The target is the S4 RNA-binding domain of tyrosine--tRNA ligase from Clostridium kluyveri.

Target sequence: CSVVELLVDIHILPSKSEARRLIKQNGLTINGEKVTDSELKVTKDHFKNGELLIRRGKKNYNRIIIK

Starting binder sequence: SNLSPSQQDFGLGLRLAIAILESQHKRADPKTKRILDEFLRKAREIRDRGLFSERSARELEKLFSKHPIGRRAFRFFMNVLLN

In silico complex, binder last:
Amino acid sequence: CSVVELLVDIHILPSKSEARRLIKQNGLTINGEKVTDSELKVTKDHFKNGELLIRRGKKNYNRIIIK
Amino acid sequence: SNLSPSQQDFGLGLRLAIAILESQHKRADPKTKRILDEFLRKAREIRDRGLFSERSARELEKLFSKHPIGRRAFRFFMNVLLN
Repeated sequence: CSVVELLVDIHILPSKSEARRLIKQNGLTINGEKVTDSELKVTKDHFKNGELLIRRGKKNYNRIIIK
Repeated sequence: SNLSPSQQDFGLGLRLAIAILESQHKRADPKTKRILDEFLRKAREIRDRGLFSERSARELEKLFSKHPIGRRAFRFFMNVLLN
């Protein structure tokens, strides 16, 4: 299960195509680190203090808080 | 906190699975909503009671296998628990 699949499943992104486009443009970060691989698996190391913070571009913030 | 590292991972993965199920539930048709309600009730019970055991994981696997959305949520749960 990839970050891309998760973001589509929880409706942060509308499609896998849009997610791949954002990754290609360096427009997707998780907890401050750019996602460069669309096949990146979601693991426990992606959470900080039980939270997963996702950022699209410079001014768009989508915050997933899993406590 | 009184949770061991593996129990903390279980709890984290379980909360991720619940988030996935809740998001899918919002947009699901009525028949699928009823199935997801069953999954959510069990997952929330395990979360709320802190039943972070191998038995609970096996129960979740059996239950979630009944629908593709559940199978996907279970895979995310296991990725977090094991990695």

Every structure here is a computed model, and every outcome is predicted from such models rather than measured.

## Mutant 1

Binder Leu12 rests against target Lys44, Phe47 and Gly50, while Asn79 grazes target Cys1, Val42 and Thr43. What do Leu12Tyr and Asn79Tyr do?

Result: The mutant ranks far lower than the starting design, which remains the parent sequence. No reliable complex emerges, perhaps because one or both rings are too bulky.

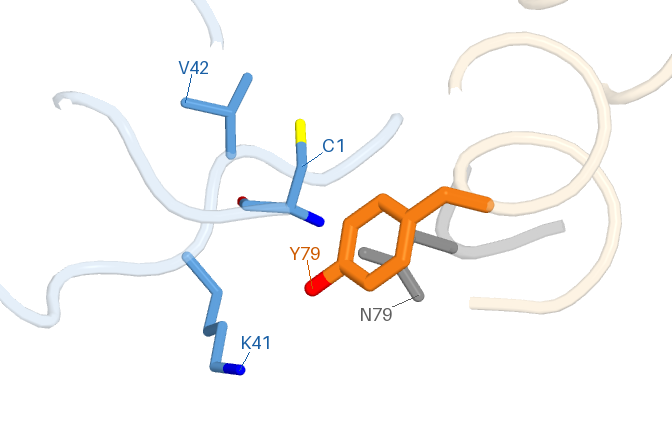
Asn79Tyr near target Cys1, Lys41 and Val42, with the old side chain gray, the new one orange and target residues blue. These views use one predicted model apiece and draw its polar contacts as dashes; a bond that most other predictions lack is treated as absent in the text.

## Mutant 2

Binder Asp9 forms a salt bridge with target Lys44, and Phe76 sits among target Cys1, Glu5, Leu6 and Val42. How do Asp9Gln and Phe76Tyr fare?

Result: The calculation disfavors the pair and leaves the binder's placement uncertain. Either the lost charge or a hydroxyl in a largely nonpolar site could be responsible.

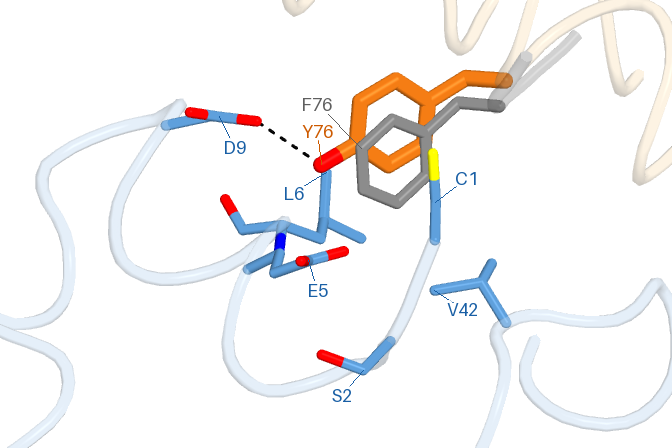
Phe76Tyr among target Cys1, Glu5, Leu6 and Val42.

## Mutant 3

What if Phe76Tyr, at that same site, comes with Asn83Ile, which replaces a binder loop residue touching target Thr43?

Result: The predicted effect is negative, with no dependable pose. The shared tyrosine becomes a suspect, although neither mutant isolates it.

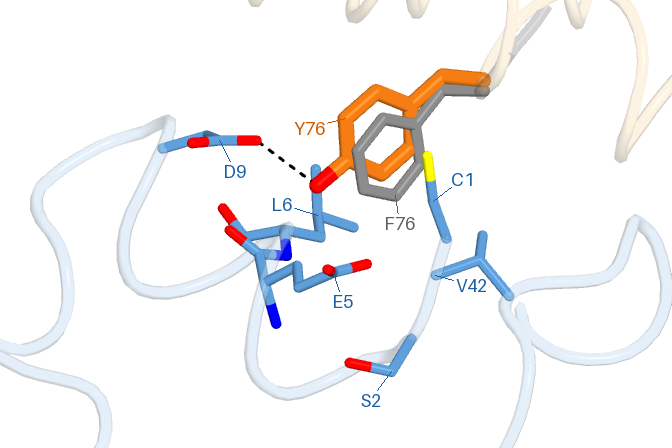
Phe76Tyr with target Cys1, Ser2, Glu5, Leu6, Asp9 and Val42.

## Mutant 4

Arg27, on binder helix 1, lies against target His11. What follows from Arg27Tyr?

Result: The substitution is strongly favored by the calculation and enters the parent sequence. Tyr27 still meets His11, and binder Phe76 gains contact with target Ser2. An aromatic ring plausibly fits against histidine better than a flexible, charged chain does.

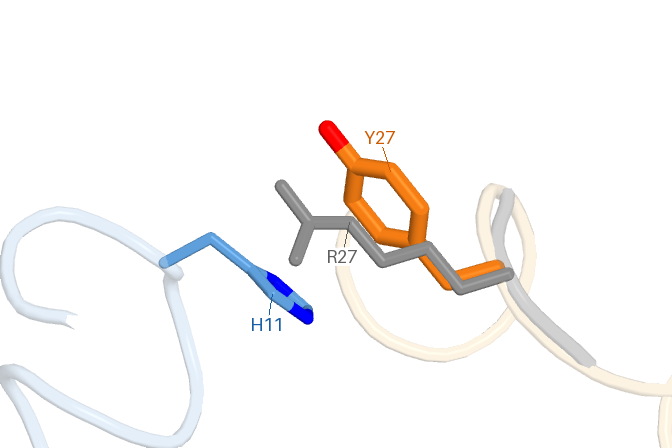
Arg27Tyr beside target His11.

## Mutant 5

Binder Arg15 leans on target Lys67, and Arg72 makes a salt bridge with target Asp9. Where do Arg15Gln and Arg72His leave the design?

Result: It ranks far lower, without a trustworthy complex. Shorter, mostly neutral histidine probably cannot sustain the salt bridge, though losing Arg15 may also matter.

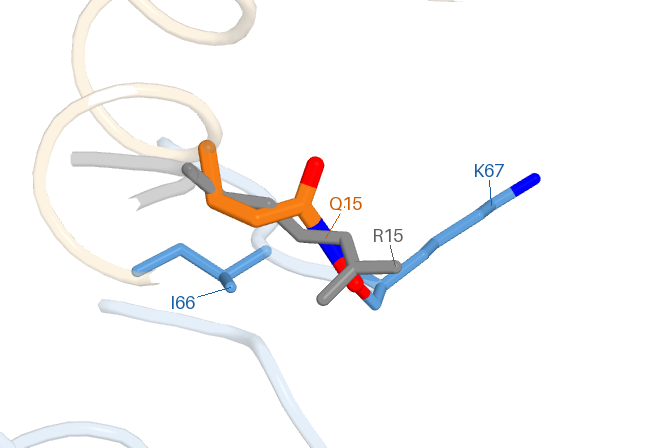
Arg15Gln near target Ile66 and Lys67.

## Mutant 6

Binder Ile20 touches target Leu6, while Val80 on helix 4 meets target Thr43, Lys44 and Phe47. What should we expect of Ile20Glu with Val80Asn?

Result: The pair is predicted to be very damaging, and the binder has no settled position. Burying polar groups against leucine and phenylalanine is likely costly.

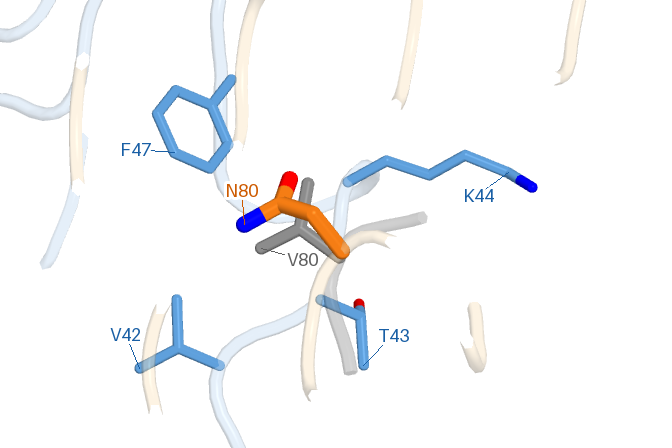
Val80Asn, laid onto the parent's pose, near target Val42, Thr43, Lys44 and Phe47.

## Mutant 7

Binder Arg75 contacts target Cys1. How does Arg75Leu fare alongside Val80Gln, at the valine that meets target Phe47?

Result: The calculation strongly disfavors them and yields no clear pose. A polar amide at binder position 80 is again a possible cause, though it is not tested alone.

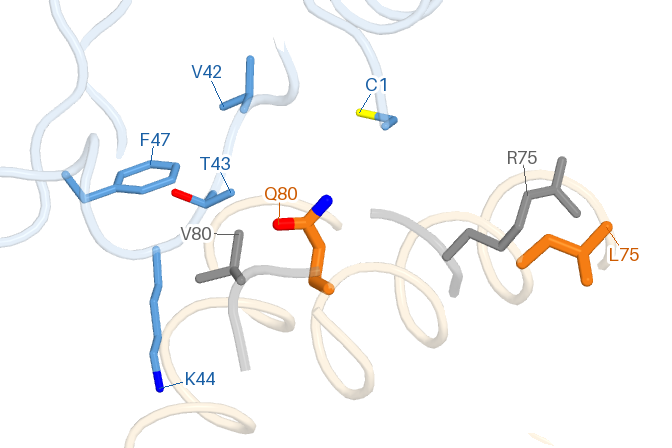
Val80Gln and Arg75Leu with target Cys1, Val42, Thr43, Lys44 and Phe47.

## Mutant 8

Binder Leu16 nestles against target Leu6 and Ile66, whereas Leu81 only brushes target Lys44. What comes of Leu16Ile and Leu81Gly?

Result: The predicted effect is strongly negative. Ile16 keeps Ile66 but trades Leu6 for target Phe47, and contacts shift elsewhere, with binder Leu12 leaving target Gly50. Isoleucine's branching may disturb the packing, or glycine may loosen helix 4.

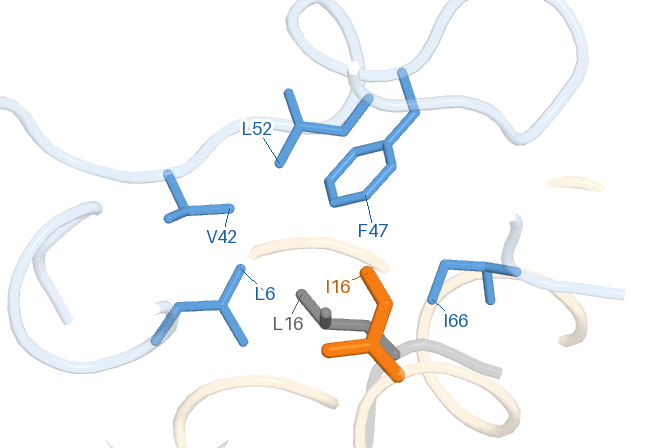
Leu16Ile among target Leu6, Phe47, Leu52 and Ile66.

## Mutant 9

Binder Arg15 lies along target Lys67, and Asn83 against target Thr43. What happens with Arg15Trp and Asn83Tyr?

Result: This mutant ranks far below the parent sequence. The modelled complex is too uncertain for contacts to explain why.

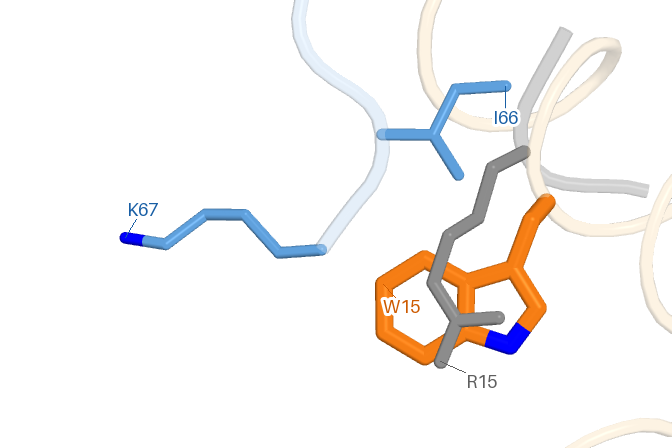
Arg15Trp near target Ile66 and Lys67.

## Mutant 10

On binder helix 4, Asn79 skims target Lys41, Val42 and Thr43, and Leu81 scarcely reaches target Lys44. Do Asn79Gln and Leu81Trp change anything?

Result: The pair is predicted to be advantageous, and both are carried forward. Gln79 hydrogen-bonds to the backbone of target Cys1 and Val42 and rests on Lys41, while Trp81 makes no lasting target contact. The backbone of binder Asn83 also gains a hydrogen bond to target Lys44. Glutamine's extra reach is a plausible explanation, but tryptophan could contribute indirectly.

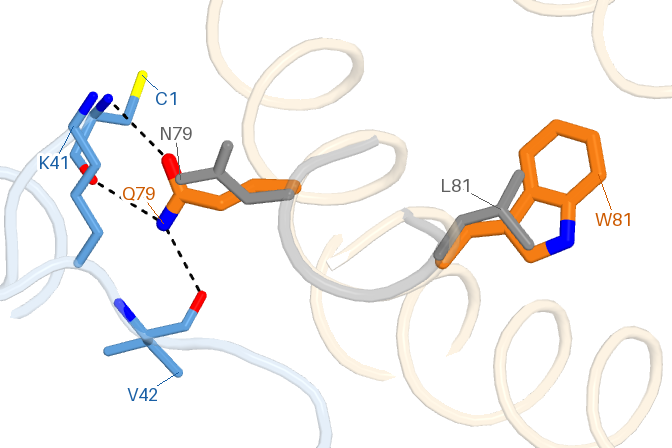
Asn79Gln and Leu81Trp with target Cys1, Lys41 and Val42.

## Mutant 11

Binder Gly11 has no steady partner on the target, while Val80 touches target Thr43, Lys44 and Phe47. How do Gly11Ala and Val80Ile compare?

Result: They rank lower. Ala11 likewise lacks a partner, Ile80 exchanges Phe47 for target Val42, and binder Asn83 loses its new hydrogen bond. The larger side chain at 80 may nudge helix 4 out of place.

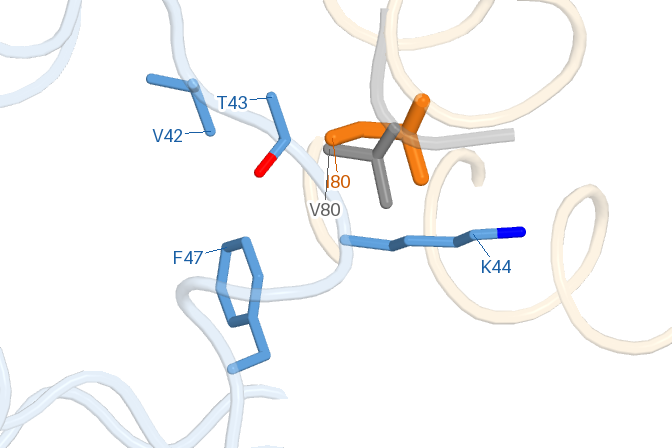
Val80Ile beside target Val42, Thr43, Lys44 and Phe47.

## Mutant 12

Binder Asp9 still pairs with the charge of target Lys44, and Arg75 touches target Cys1. What is the effect of Asp9Ala with Arg75Ile?

Result: The predicted effect is positive, and both join the parent sequence. Ala9 touches Lys44 without a salt bridge, and Ile75 keeps Cys1. Binder Arg72 now reaches Cys1 too, and Val80 gains target Val42, although Gln79 loses its bond to that residue. Closer packing, or alanine's preference for helices, may outweigh the lost polar interactions.

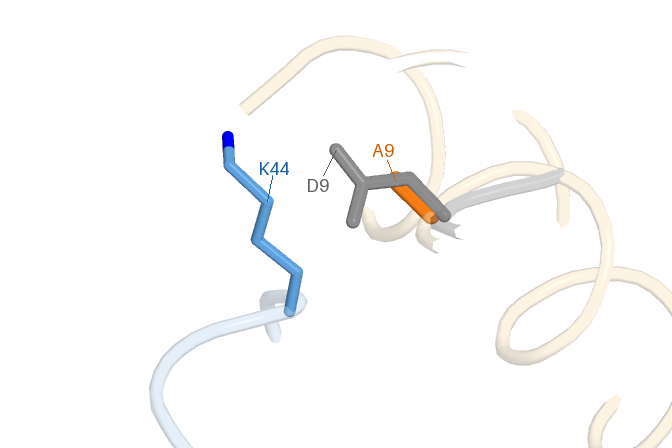
Asp9Ala beside target Lys44.

## Mutant 13

Leu16, on binder helix 1, sits against target Leu6 and Ile66. What does Leu16Trp do?

Result: The substitution is predicted to be severely damaging, and no convincing complex forms. Tryptophan is also hydrophobic, so size and shape are the likely problem.

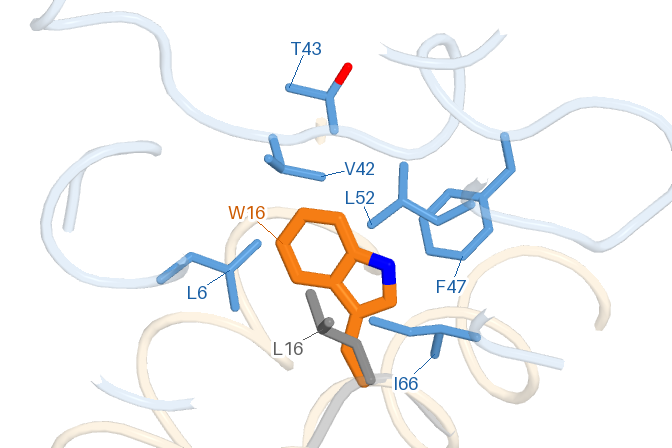
Leu16Trp, laid onto the parent's pose, among target Leu6, Phe47, Leu52 and Ile66.

## Mutant 14

Binder Ser23 hydrogen-bonds to target His11 and the backbone of target Ile10, while Tyr27 lies against His11. How does the calculation treat Ser23Met and Tyr27Gln?

Result: It disfavors them. Met23 touches both target residues and bonds to His11 through its backbone, but the bond to Ile10 is gone. Gln27 touches and hydrogen-bonds to His11. These contacts apparently do not make up for the serine hydroxyl, the tyrosine ring, or both.

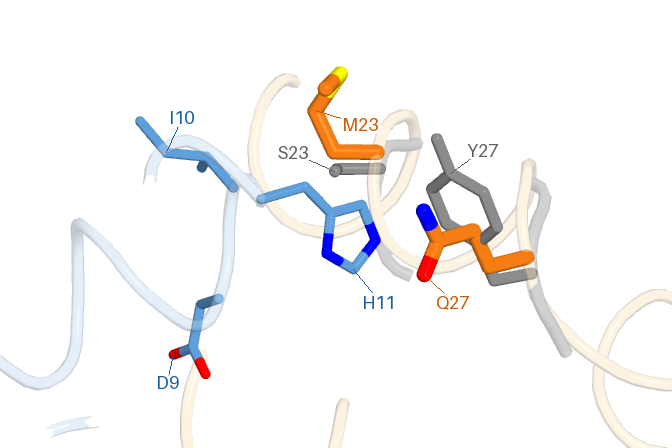
Ser23Met and Tyr27Gln with target Asp9, Ile10 and His11.

## Mutant 15

Binder Ala9 meets target Lys44, and Gln24 hydrogen-bonds to the backbone of target Asp9. What about Ala9Trp with Gln24Tyr?

Result: The mutant ranks much lower and cannot be placed reliably. Crowding by either ring, or loss of the glutamine's bond, could account for this.

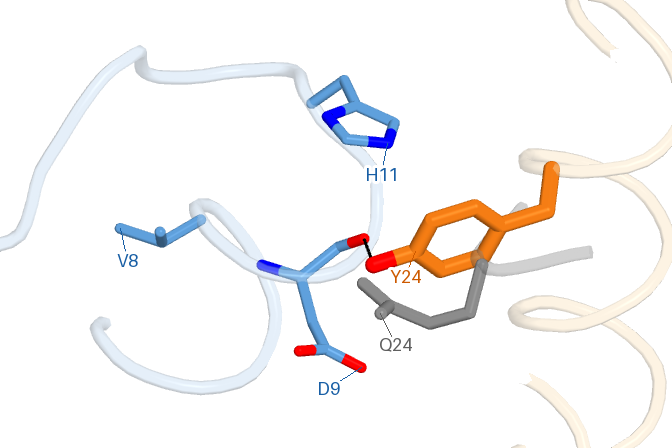
Gln24Tyr near target Val8, Asp9 and His11.

## Mutant 16

Binder Phe76 now contacts target Cys1, Glu5 and Leu6, and Ala9 touches target Lys44. Where do Ala9Leu and Phe76Tyr rank?

Result: They rank far lower. Leu9 keeps Lys44, and Tyr76 hydrogen-bonds to target Asp9 and the backbone of Glu5 and Leu6, while binder Ala19 loses target Ile66. The new bonds may not repay the cost of burying a hydroxyl. Every Tyr76 mutant ranks below its parent, although each carries another substitution.

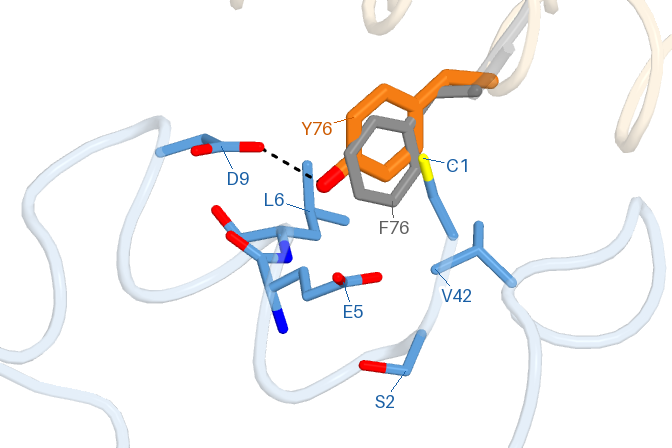
Phe76Tyr among target Cys1, Glu5, Leu6, Asp9 and Val42.

## Mutant 17

Binder Ser23 bonds to target Ile10 and His11, while Gln79 bonds to the backbone of target Cys1 and touches target Lys41. What do Ser23Lys and Gln79Tyr bring?

Result: A strongly negative effect is predicted, with the pose unresolved. Both replacements are larger and may be unable to reproduce those hydrogen bonds.

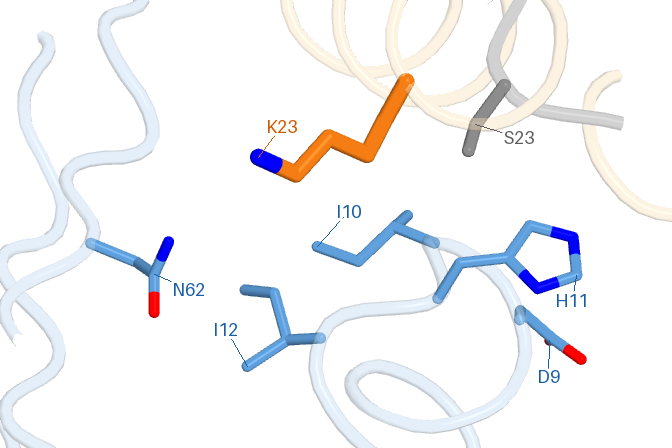
Ser23Lys near target Asp9, Ile10, His11 and Ile12.

## Mutant 18

On binder helix 1, Ala19 rests on target Ile66, and Ser23 bonds to target Ile10 and His11. How do Ala19Glu and Ser23Asp fare?

Result: The calculation heavily disfavors the pair and finds no credible arrangement. Carboxylates pressed against isoleucines would probably shed water with little compensation.

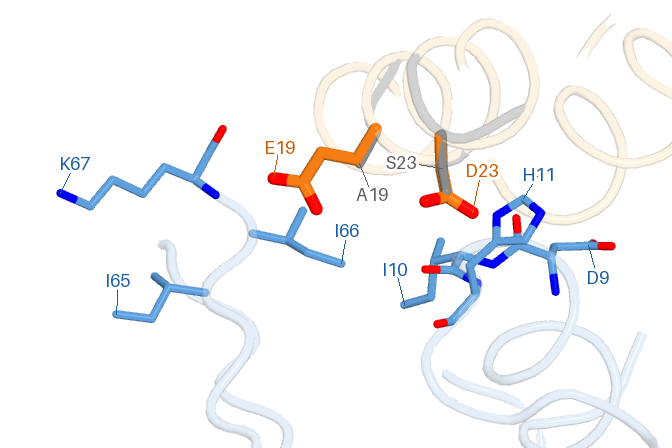
Ser23Asp and Ala19Glu, laid onto the parent's pose, near target Ile10, His11 and Ile66.

## The final design

Mutant 12 is the best overall and ranks far higher than the start. It carries Asp9Ala, Arg27Tyr, Arg75Ile, Asn79Gln and Leu81Trp.

Final binder sequence: SNLSPSQQAFGLGLRLAIAILESQHKYADPKTKRILDEFLRKAREIRDRGLFSERSARELEKLFSKHPIGRRAFIFFMQVWLN

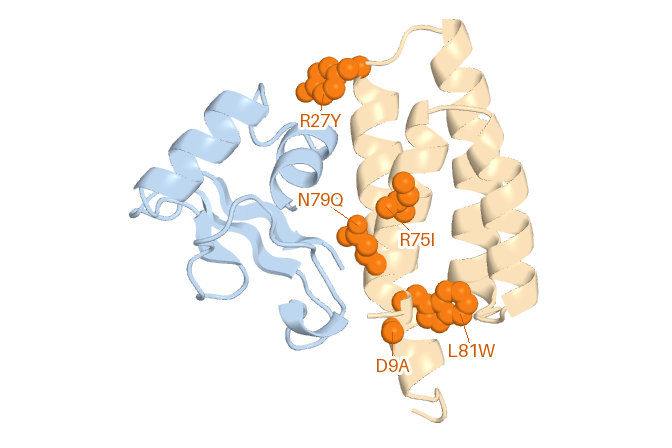
The final complex, with the target pale blue, the binder pale orange and side chains that differ from the start as orange spheres.

The predictions favor a closely fitted nonpolar core on binder helices 1 and 4: Leu12, Leu16, Ala19, Ile20, Phe76 and Val80, covering target Leu6, Val42, Phe47 and Ile66. Beside it they favor tyrosine at 27 against target His11, the only gain traced to a single substitution.

Around that core, the preferred design uses a small hydroxyl at binder position 23 and glutamines at 24 and 79 to bond to the target's backbone. It keeps Arg15 against target Lys67, Arg72 paired with target Asp9, and Asn83 beside target Thr43. Alanine at 9 and isoleucine at 75 are favored together, so a salt bridge to target Lys44 appears dispensable.

The clearest thing to avoid is tryptophan at binder position 16. With less certainty, since the evidence comes from paired substitutions, the predictions also argue against tyrosine at 76 or 79, polar residues at 19, 20 or 80, and larger or charged residues at 23.